User: The target is a rubrerythrin diiron-binding domain-containing protein from Thermococcus.

Target sequence: MGERTYDHLKKAIEDLQRLSPQELLSYWIQNELKLAETCRSLSNYAKEVRWGNDASNLCERLAELSVETAEKLMAEYQKRFGTSELSPTNVEPIELLLSLKDLKRTLKTGRIEDVIKTLLETQRVMREIYSSLASKTSDERLSELFSALSELSRRRYSTLKEMLDRTQ

Starting minibinder: MYELTPEEQREYEAGRAEIRRLAREAGRRGREALDRFERFPFPLAFEVYGRFRRRNGGEALVSFRRFARSLARQYLRR

Modelled complex:
Amino acid sequence: MGERTYDHLKKAIEDLQRLSPQELLSYWIQNELKLAETCRSLSNYAKEVRWGNDASNLCERLAELSVETAEKLMAEYQKRFGTSELSPTNVEPIELLLSLKDLKRTLKTGRIEDVIKTLLETQRVMREIYSSLASKTSDERLSELFSALSELSRRRYSTLKEMLDRTQ
Amino acid sequence: MYELTPEEQREYEAGRAEIRRLAREAGRRGREALDRFERFPFPLAFEVYGRFRRRNGGEALVSFRRFARSLARQYLRR
Repeated sequence: MGERTYDHLKKAIEDLQRLSPQELLSYWIQNELKLAETCRSLSNYAKEVRWGNDASNLCERLAELSVETAEKLMAEYQKRFGTSELSPTNVEPIELLLSLKDLKRTLKTGRIEDVIKTLLETQRVMREIYSSLASKTSDERLSELFSALSELSRRRYSTLKEMLDRTQ
Repeated sequence: MYELTPEEQREYEAGRAEIRRLAREAGRRGREALDRFERFPFPLAFEVYGRFRRRNGGEALVSFRRFARSLARQYLRR
């Protein structure tokens, strides 16, 4: 992880700690939409380079998991705030902080291991952020939600690690 | 993606029209941001909204147009 990524992550954590519950849930719904898009792009790339049906299917399953997560976050959001209109924030999207914006360039190199390694680091960082948010929020329901998201990030990491091991 | 009912198609198009309306009112940077938003994540947002609506018995508290607009506003704040 580069020095610039560390600086952006530290700032993101500080900024996230100041968000209202409504802003925070809005932020994470948007992040899960971005992750789903990233995973579908990876699935399409795996098909194009004939990385194998198993690899493409795993990427699609990761995308589906992110779509389901966004849906569940929206349900909690609506239950809690009485609306499905999201609250925008000034906090940078997490995918920019975790170098996901470089995914297109990484895909062009044909180094699938580098793409998987980037996604692995993303999940490790997301797990740490979710665990921190869970421990610092006084709202028990939100704490449970972030704990569940931390566990989800752990599962995503395991799926990606298995995929990486099969390429080496 | 599943095949859309006529109602879902109308919701999708209403959302797209709203984003394009915001783009016409925006300056150059805002218009460029909303053009990107329309390519991504707008279609995925519609997919998630549809799943959410079905889970809630075919209803959502706000229309897709309002939901999509709230997402688009994030792209305009910076």

Expert: All structures and changes in binding described here are computed predictions, not measurements.

User: The binder's R66, in helix 3, forms a salt bridge with the target's E85. Following R66→H, how does binding compare with the starting design?

Expert: It is predicted to be worse. H66 only grazes E85, probably because histidine is too short and too weakly charged to keep the bridge. The starting design remains the parent.

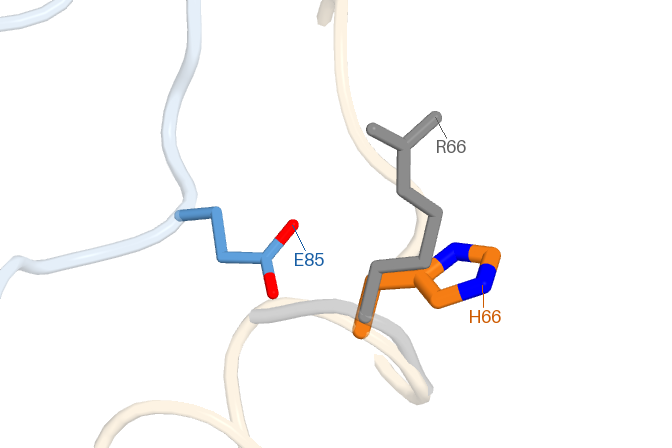
R66→H beside the target's E85, with the old side chain gray, the new one orange and target residues blue. The close-ups each come from a single predicted structure, whose polar contacts are dashed; only those that persist from model to model count as bonds in the text.

User: N56, in helix 2, just brushes the target's Q78. Does N56→E push affinity up or down?

Expert: Sharply up, in the prediction, so this becomes the parent. E56 has no stable target contact. Elsewhere, the binder's P41 meets the target's E37 and the backbone of binder V62 hydrogen-bonds to target Q78, so the benefit may be indirect.

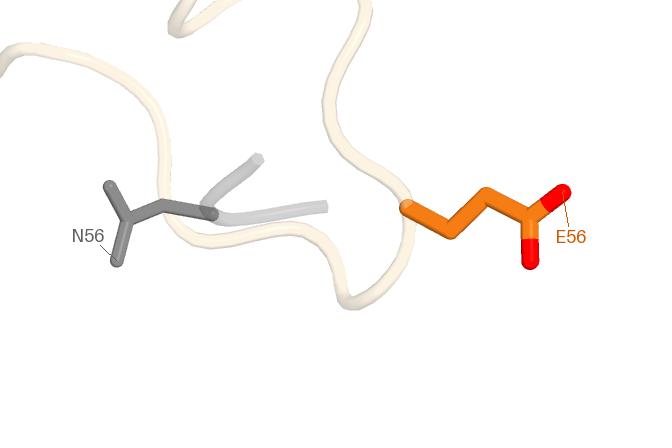
N56→E, with no target residue near enough to draw.

User: In the binder's loop, E59 grazes the target's Q78 and L61 rests on its S84, while R66 now only skims its S84 and E85. Would you expect E59→F/L61→F/R66→S to destabilise the complex?

Expert: Yes, likely severely: no reliable binding arrangement emerges. Two aromatic rings may crowd the loop, but no single mutation can be blamed.

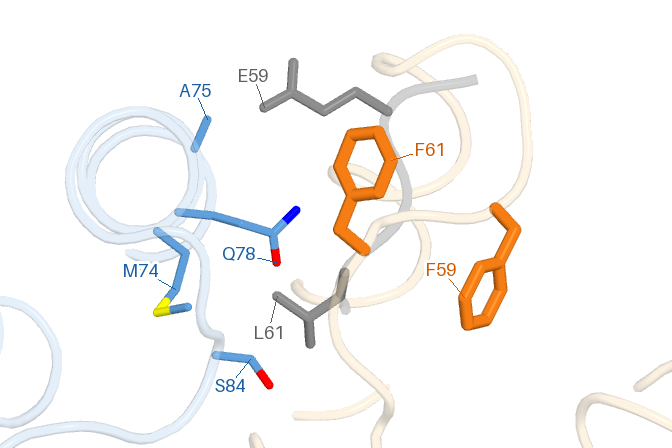
E59→F/L61→F near the target's M74, A75, Q78 and S84.

User: L44, in helix 2, lies against the target's A36 and E37. How does L44→I/L61→A, which also trims the loop residue touching target S84, compare with the parent?

Expert: It is predicted to bind better and becomes the parent. I44 keeps the same partners, A61 has no lasting contact, and the binder's V48 gains the target's L33. Helix 2 may settle more snugly, though either mutation could be responsible.

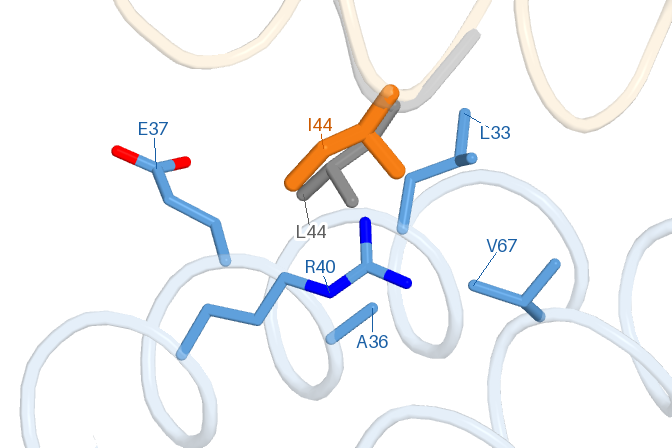
L44→I among the target's L33, A36, E37, R40 and V67.

User: In the loop, A60 has no regular partner and V62 touches the target's Q78. Which way does A60→V/V62→I move affinity?

Expert: Steeply down, as modelled. V60 grazes Q78, I62 moves to the target's S84 and E85, and the binder's S63 loses its backbone hydrogen bond to S84. The bulkier branched side chains may reshape the loop unfavorably.

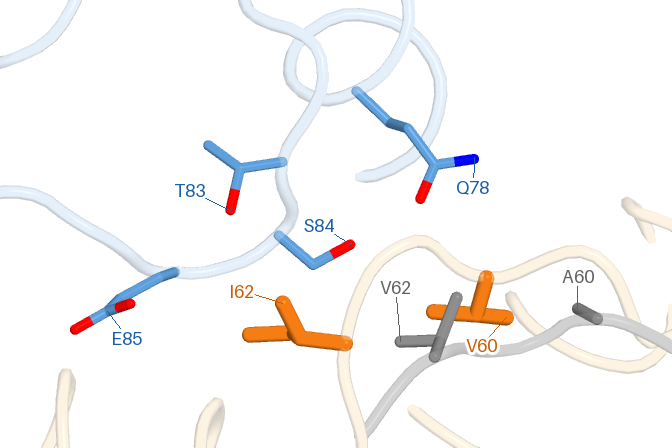
A60→V/V62→I near the target's Q78, T83, S84 and E85.

User: S70, in helix 3, touches the target's E85 and L86 and hydrogen-bonds to the L86 backbone. Would S70→K destabilise the complex?

Expert: Yes, the predicted loss is large. K70 forms a salt bridge with E85 and touches the target's P88, but leaves L86, and the binder shifts. The new charge pair apparently cannot make up for the disturbed fit.

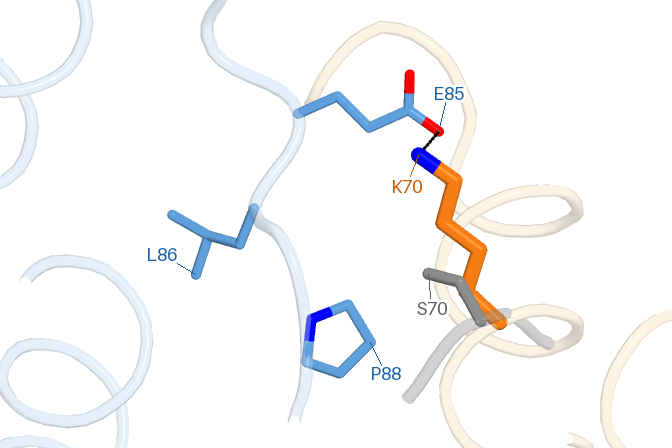
S70→K beside the target's E85, L86 and P88.

User: In helix 2, E47 forms a salt bridge with the target's R40, and V48 nestles among its L33, V67, A70 and E71. In helix 3, F67 contacts its I29, M74, S84 and L86. How does E47→F/V48→Y/F67→L compare?

Expert: Predicted binding is far worse, with no dependable placement of the binder. Losing the bridge, overfilling the valine's site or shrinking the phenylalanine could each contribute.

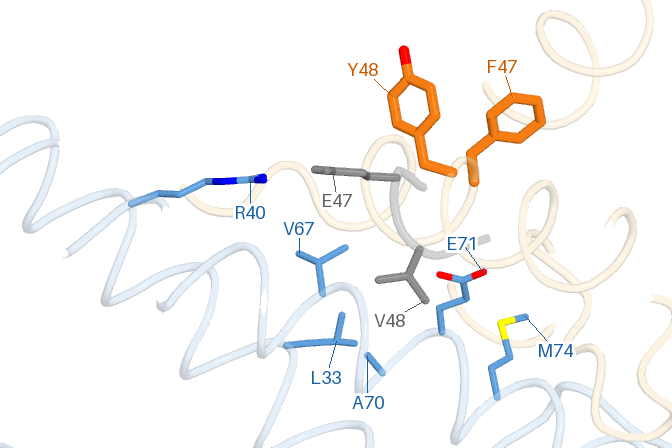
E47→F/V48→Y near the target's L33, R40, V67, A70, E71 and M74.

User: The loop's E59 now has no consistent target contact. Does E59→K raise or lower affinity?

Expert: Neither, the prediction suggests, so the parent stays. K59 hydrogen-bonds to the target's Q78 through its backbone, which needs no particular side chain. Charge seems to matter little here.

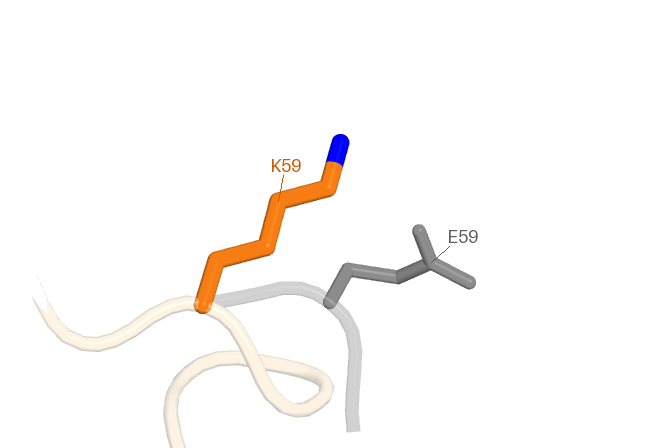
E59→K, with no target residue close enough to show.

User: E47 pairs with the target's R40, and R55, also in helix 2, with its E71. Would E47→K/R55→L destabilise the complex?

Expert: Yes, likely by a lot, and the binder's position becomes uncertain. Both salt bridges are given up and a lysine would face the positive R40, though these effects cannot be separated.

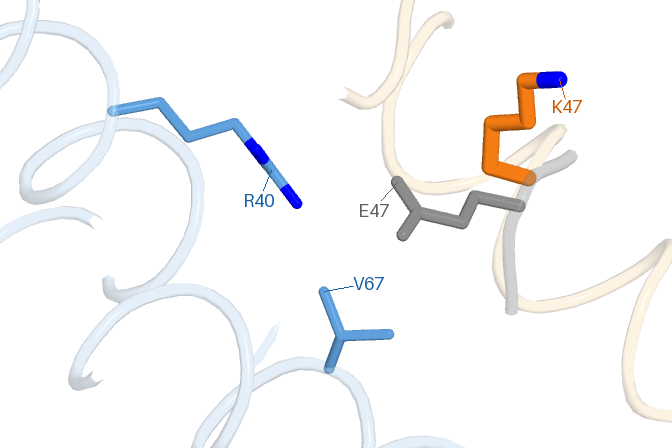
E47→K near the target's R40 and V67.

User: V48 sits by the target's L33 and V67, neighboring Y49 skims its M74, and Q74, in helix 3, touches its Q30 and hydrogen-bonds to its T89 backbone. How does V48→I/Y49→F/Q74→A fare?

Expert: It is computed to bind much worse, with no trustworthy arrangement. Isoleucine may crowd the valine's site and alanine cannot make glutamine's hydrogen bond, but the cause is unresolved.

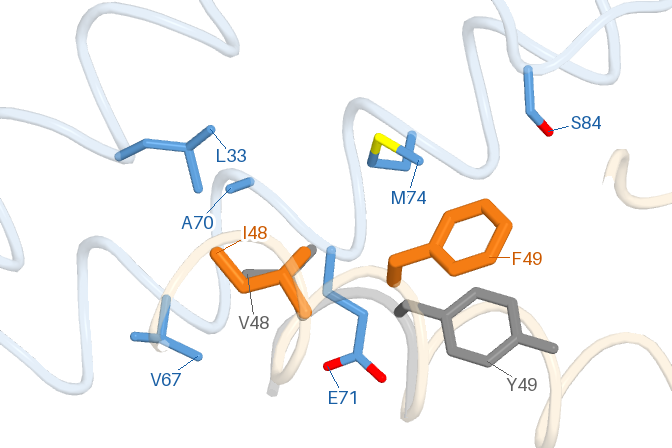
V48→I/Y49→F near the target's L33, V67, A70, E71, M74 and S84.

User: E47 bridges to the target's R40, R66 skims its E85, and R77, in helix 3, touches its P88 and hydrogen-bonds to its N90. Is affinity up or down with E47→R/R66→Q/R77→A?

Expert: Far down, by prediction, with no credible docking. R47 could be repelled by R40, and removing two arginines from helix 3 may add to the cost.

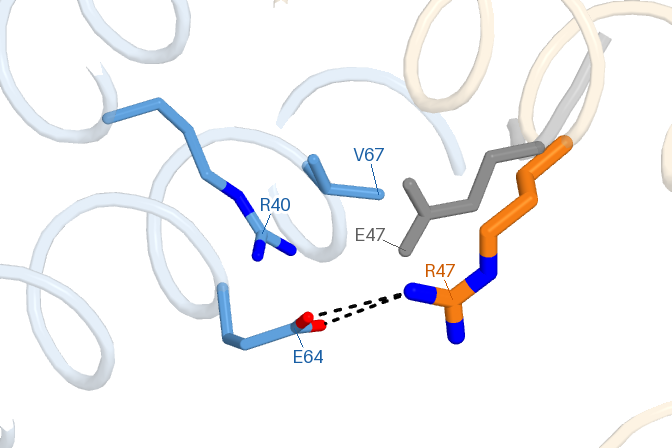
E47→R near the target's R40, E64 and V67.

User: F52, in helix 2, covers the target's M74 and A75, V62 touches its Q78, and S70 bonds to its L86 backbone. Would F52→W/V62→I/S70→I destabilise the complex?

Expert: Yes, likely greatly, and the binder cannot be placed reliably. All three side chains grow, so crowding is plausible. V62→I has now appeared in two poor variants, though never alone.

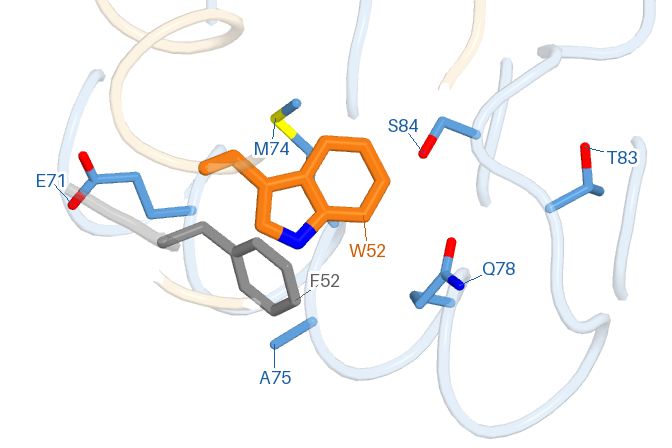
F52→W near the target's E71, M74, A75, Q78, T83 and S84.

User: E47 pairs with the target's R40 but lies near its like-charged E64, and the backbone of the loop's S63 bonds to its S84. How does E47→Q/S63→T compare?

Expert: It is expected to bind far worse, with no convincing arrangement. Neutralising E47 may cost more at R40 than it relieves at E64, or threonine may disturb the loop.

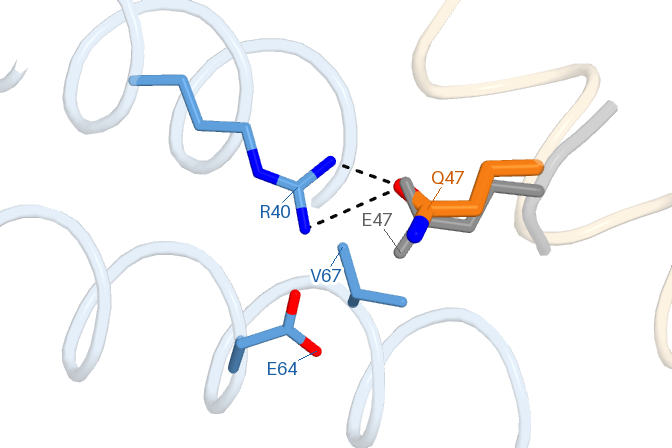
E47→Q near the target's R40, E64 and V67.

User: V48 contacts the target's L33, V67, A70 and E71, and Q74 its Q30 and T89. Where does V48→L/Q74→Y take affinity?

Expert: Down, in the prediction. L48 trades the target's V67 for M74, while Y74 meets its Y27 and Q30 but lacks the T89 hydrogen bond. The larger side chains may unsettle the fit, as the binder's loop also loses contacts.

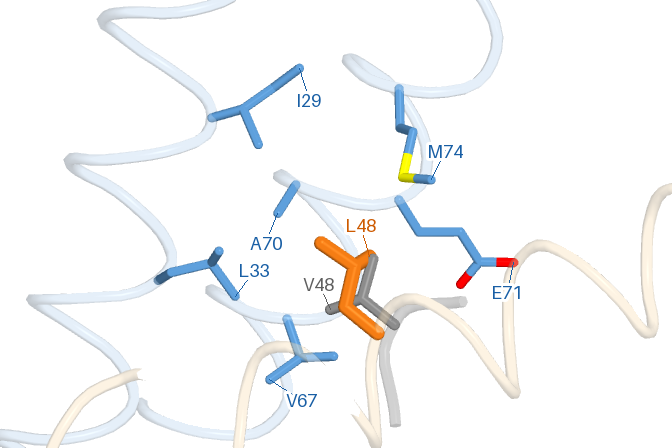
V48→L among the target's I29, L33, V67, A70, E71 and M74.

User: F40, in helix 2, leans on the target's E37. Would F40→N destabilise the complex?

Expert: No, stability likely stays about the same, and the parent is kept. N40 still touches E37, suggesting that this charged neighbor has little need of an aromatic ring.

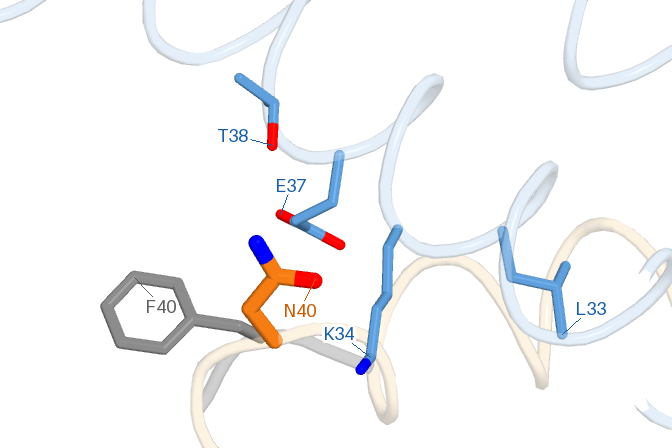
F40→N near the target's L33, K34, E37 and T38.

User: F40 and P41 both touch the target's E37, and S70 contacts its E85 and L86. How does F40→N/P41→M/S70→F compare?

Expert: It is predicted to bind better and becomes the parent. N40 stays by E37, M41 adds the target's L33, and F70 spreads over its Q30, L86, S87 and P88. Since F40→N alone changed little, the gain probably reflects new nonpolar packing by M41, F70 or both, despite losing serine's hydrogen bond.

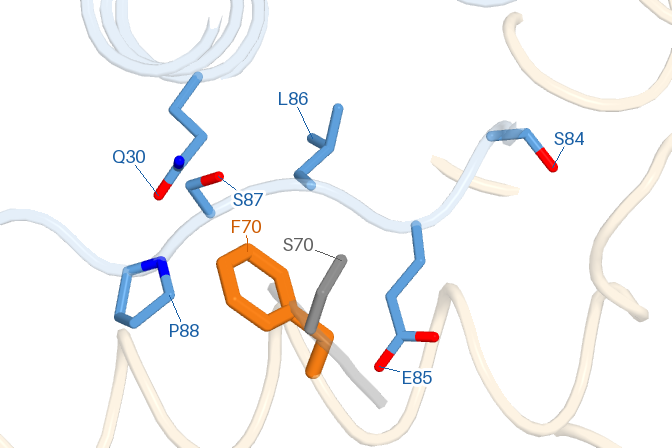
S70→F beside the target's Q30 and its loop from S84 to P88.

User: E56 grazes the target's A75 and Q78, F70 covers its L86 and P88, and Y75, in helix 3, hydrogen-bonds to its E37. Does E56→I/F70→D/Y75→D raise or lower affinity?

Expert: It lowers predicted affinity greatly, leaving no reliable placement. The aspartates remove aromatic packing and would put negative charge near the target's E85 and E37, though E56→I may also contribute.

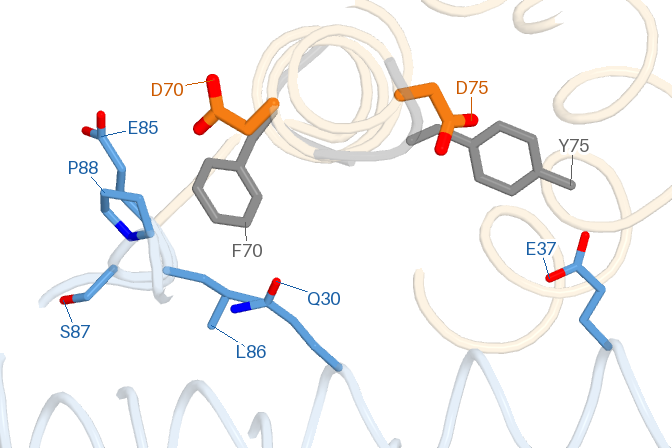
F70→D/Y75→D near the target's Q30, E37 and its loop from E85 to P88.

User: Which design is best overall?

Expert: The one carrying F40→N/P41→M/L44→I/N56→E/L61→A/S70→F, which is predicted to bind far better than the start.

Final sequence: MYELTPEEQREYEAGRAEIRRLAREAGRRGREALDRFERNMFPIAFEVYGRFRRREGGEAAVSFRRFARFLARQYLRR

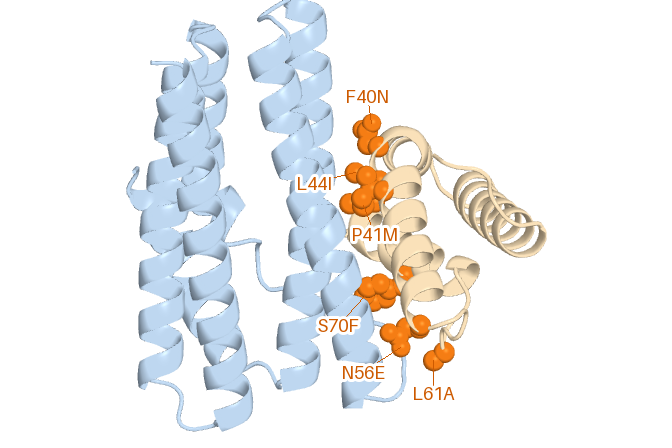
The final complex, with the target pale blue, the binder pale orange and side chains that differ from the start as orange spheres.

User: What does this target want from a binder?

Expert: The predictions favor a nonpolar core edged with complementary charges. On the binder's helix 2, M41, I44, a compact V48 and an aromatic F52 cover the target's L33, A36, V67, A70 and M74. On helix 3, F67 and F70 meet the target's M74, L86 and P88.

Around these, the binder's acidic E47 pairs with the target's R40, and its basic R51, R55 and R66 with the target's E64, E71 and E85. The binder's Y75 and R77 hydrogen-bond to the target's E37 and N90, and its loop backbone to the target's Q78 and S84. Glutamate is favored over asparagine at binder position 56, for reasons the contacts leave unclear, while positions 40 and 59 tolerate the swaps tested singly.

The predictions argue against histidine at binder position 66 and lysine at 70. They also discourage replacing E47, enlarging V48, adding bulk to the loop, or putting acids at 70 and 75, although those warnings rest on combined mutations and are less certain.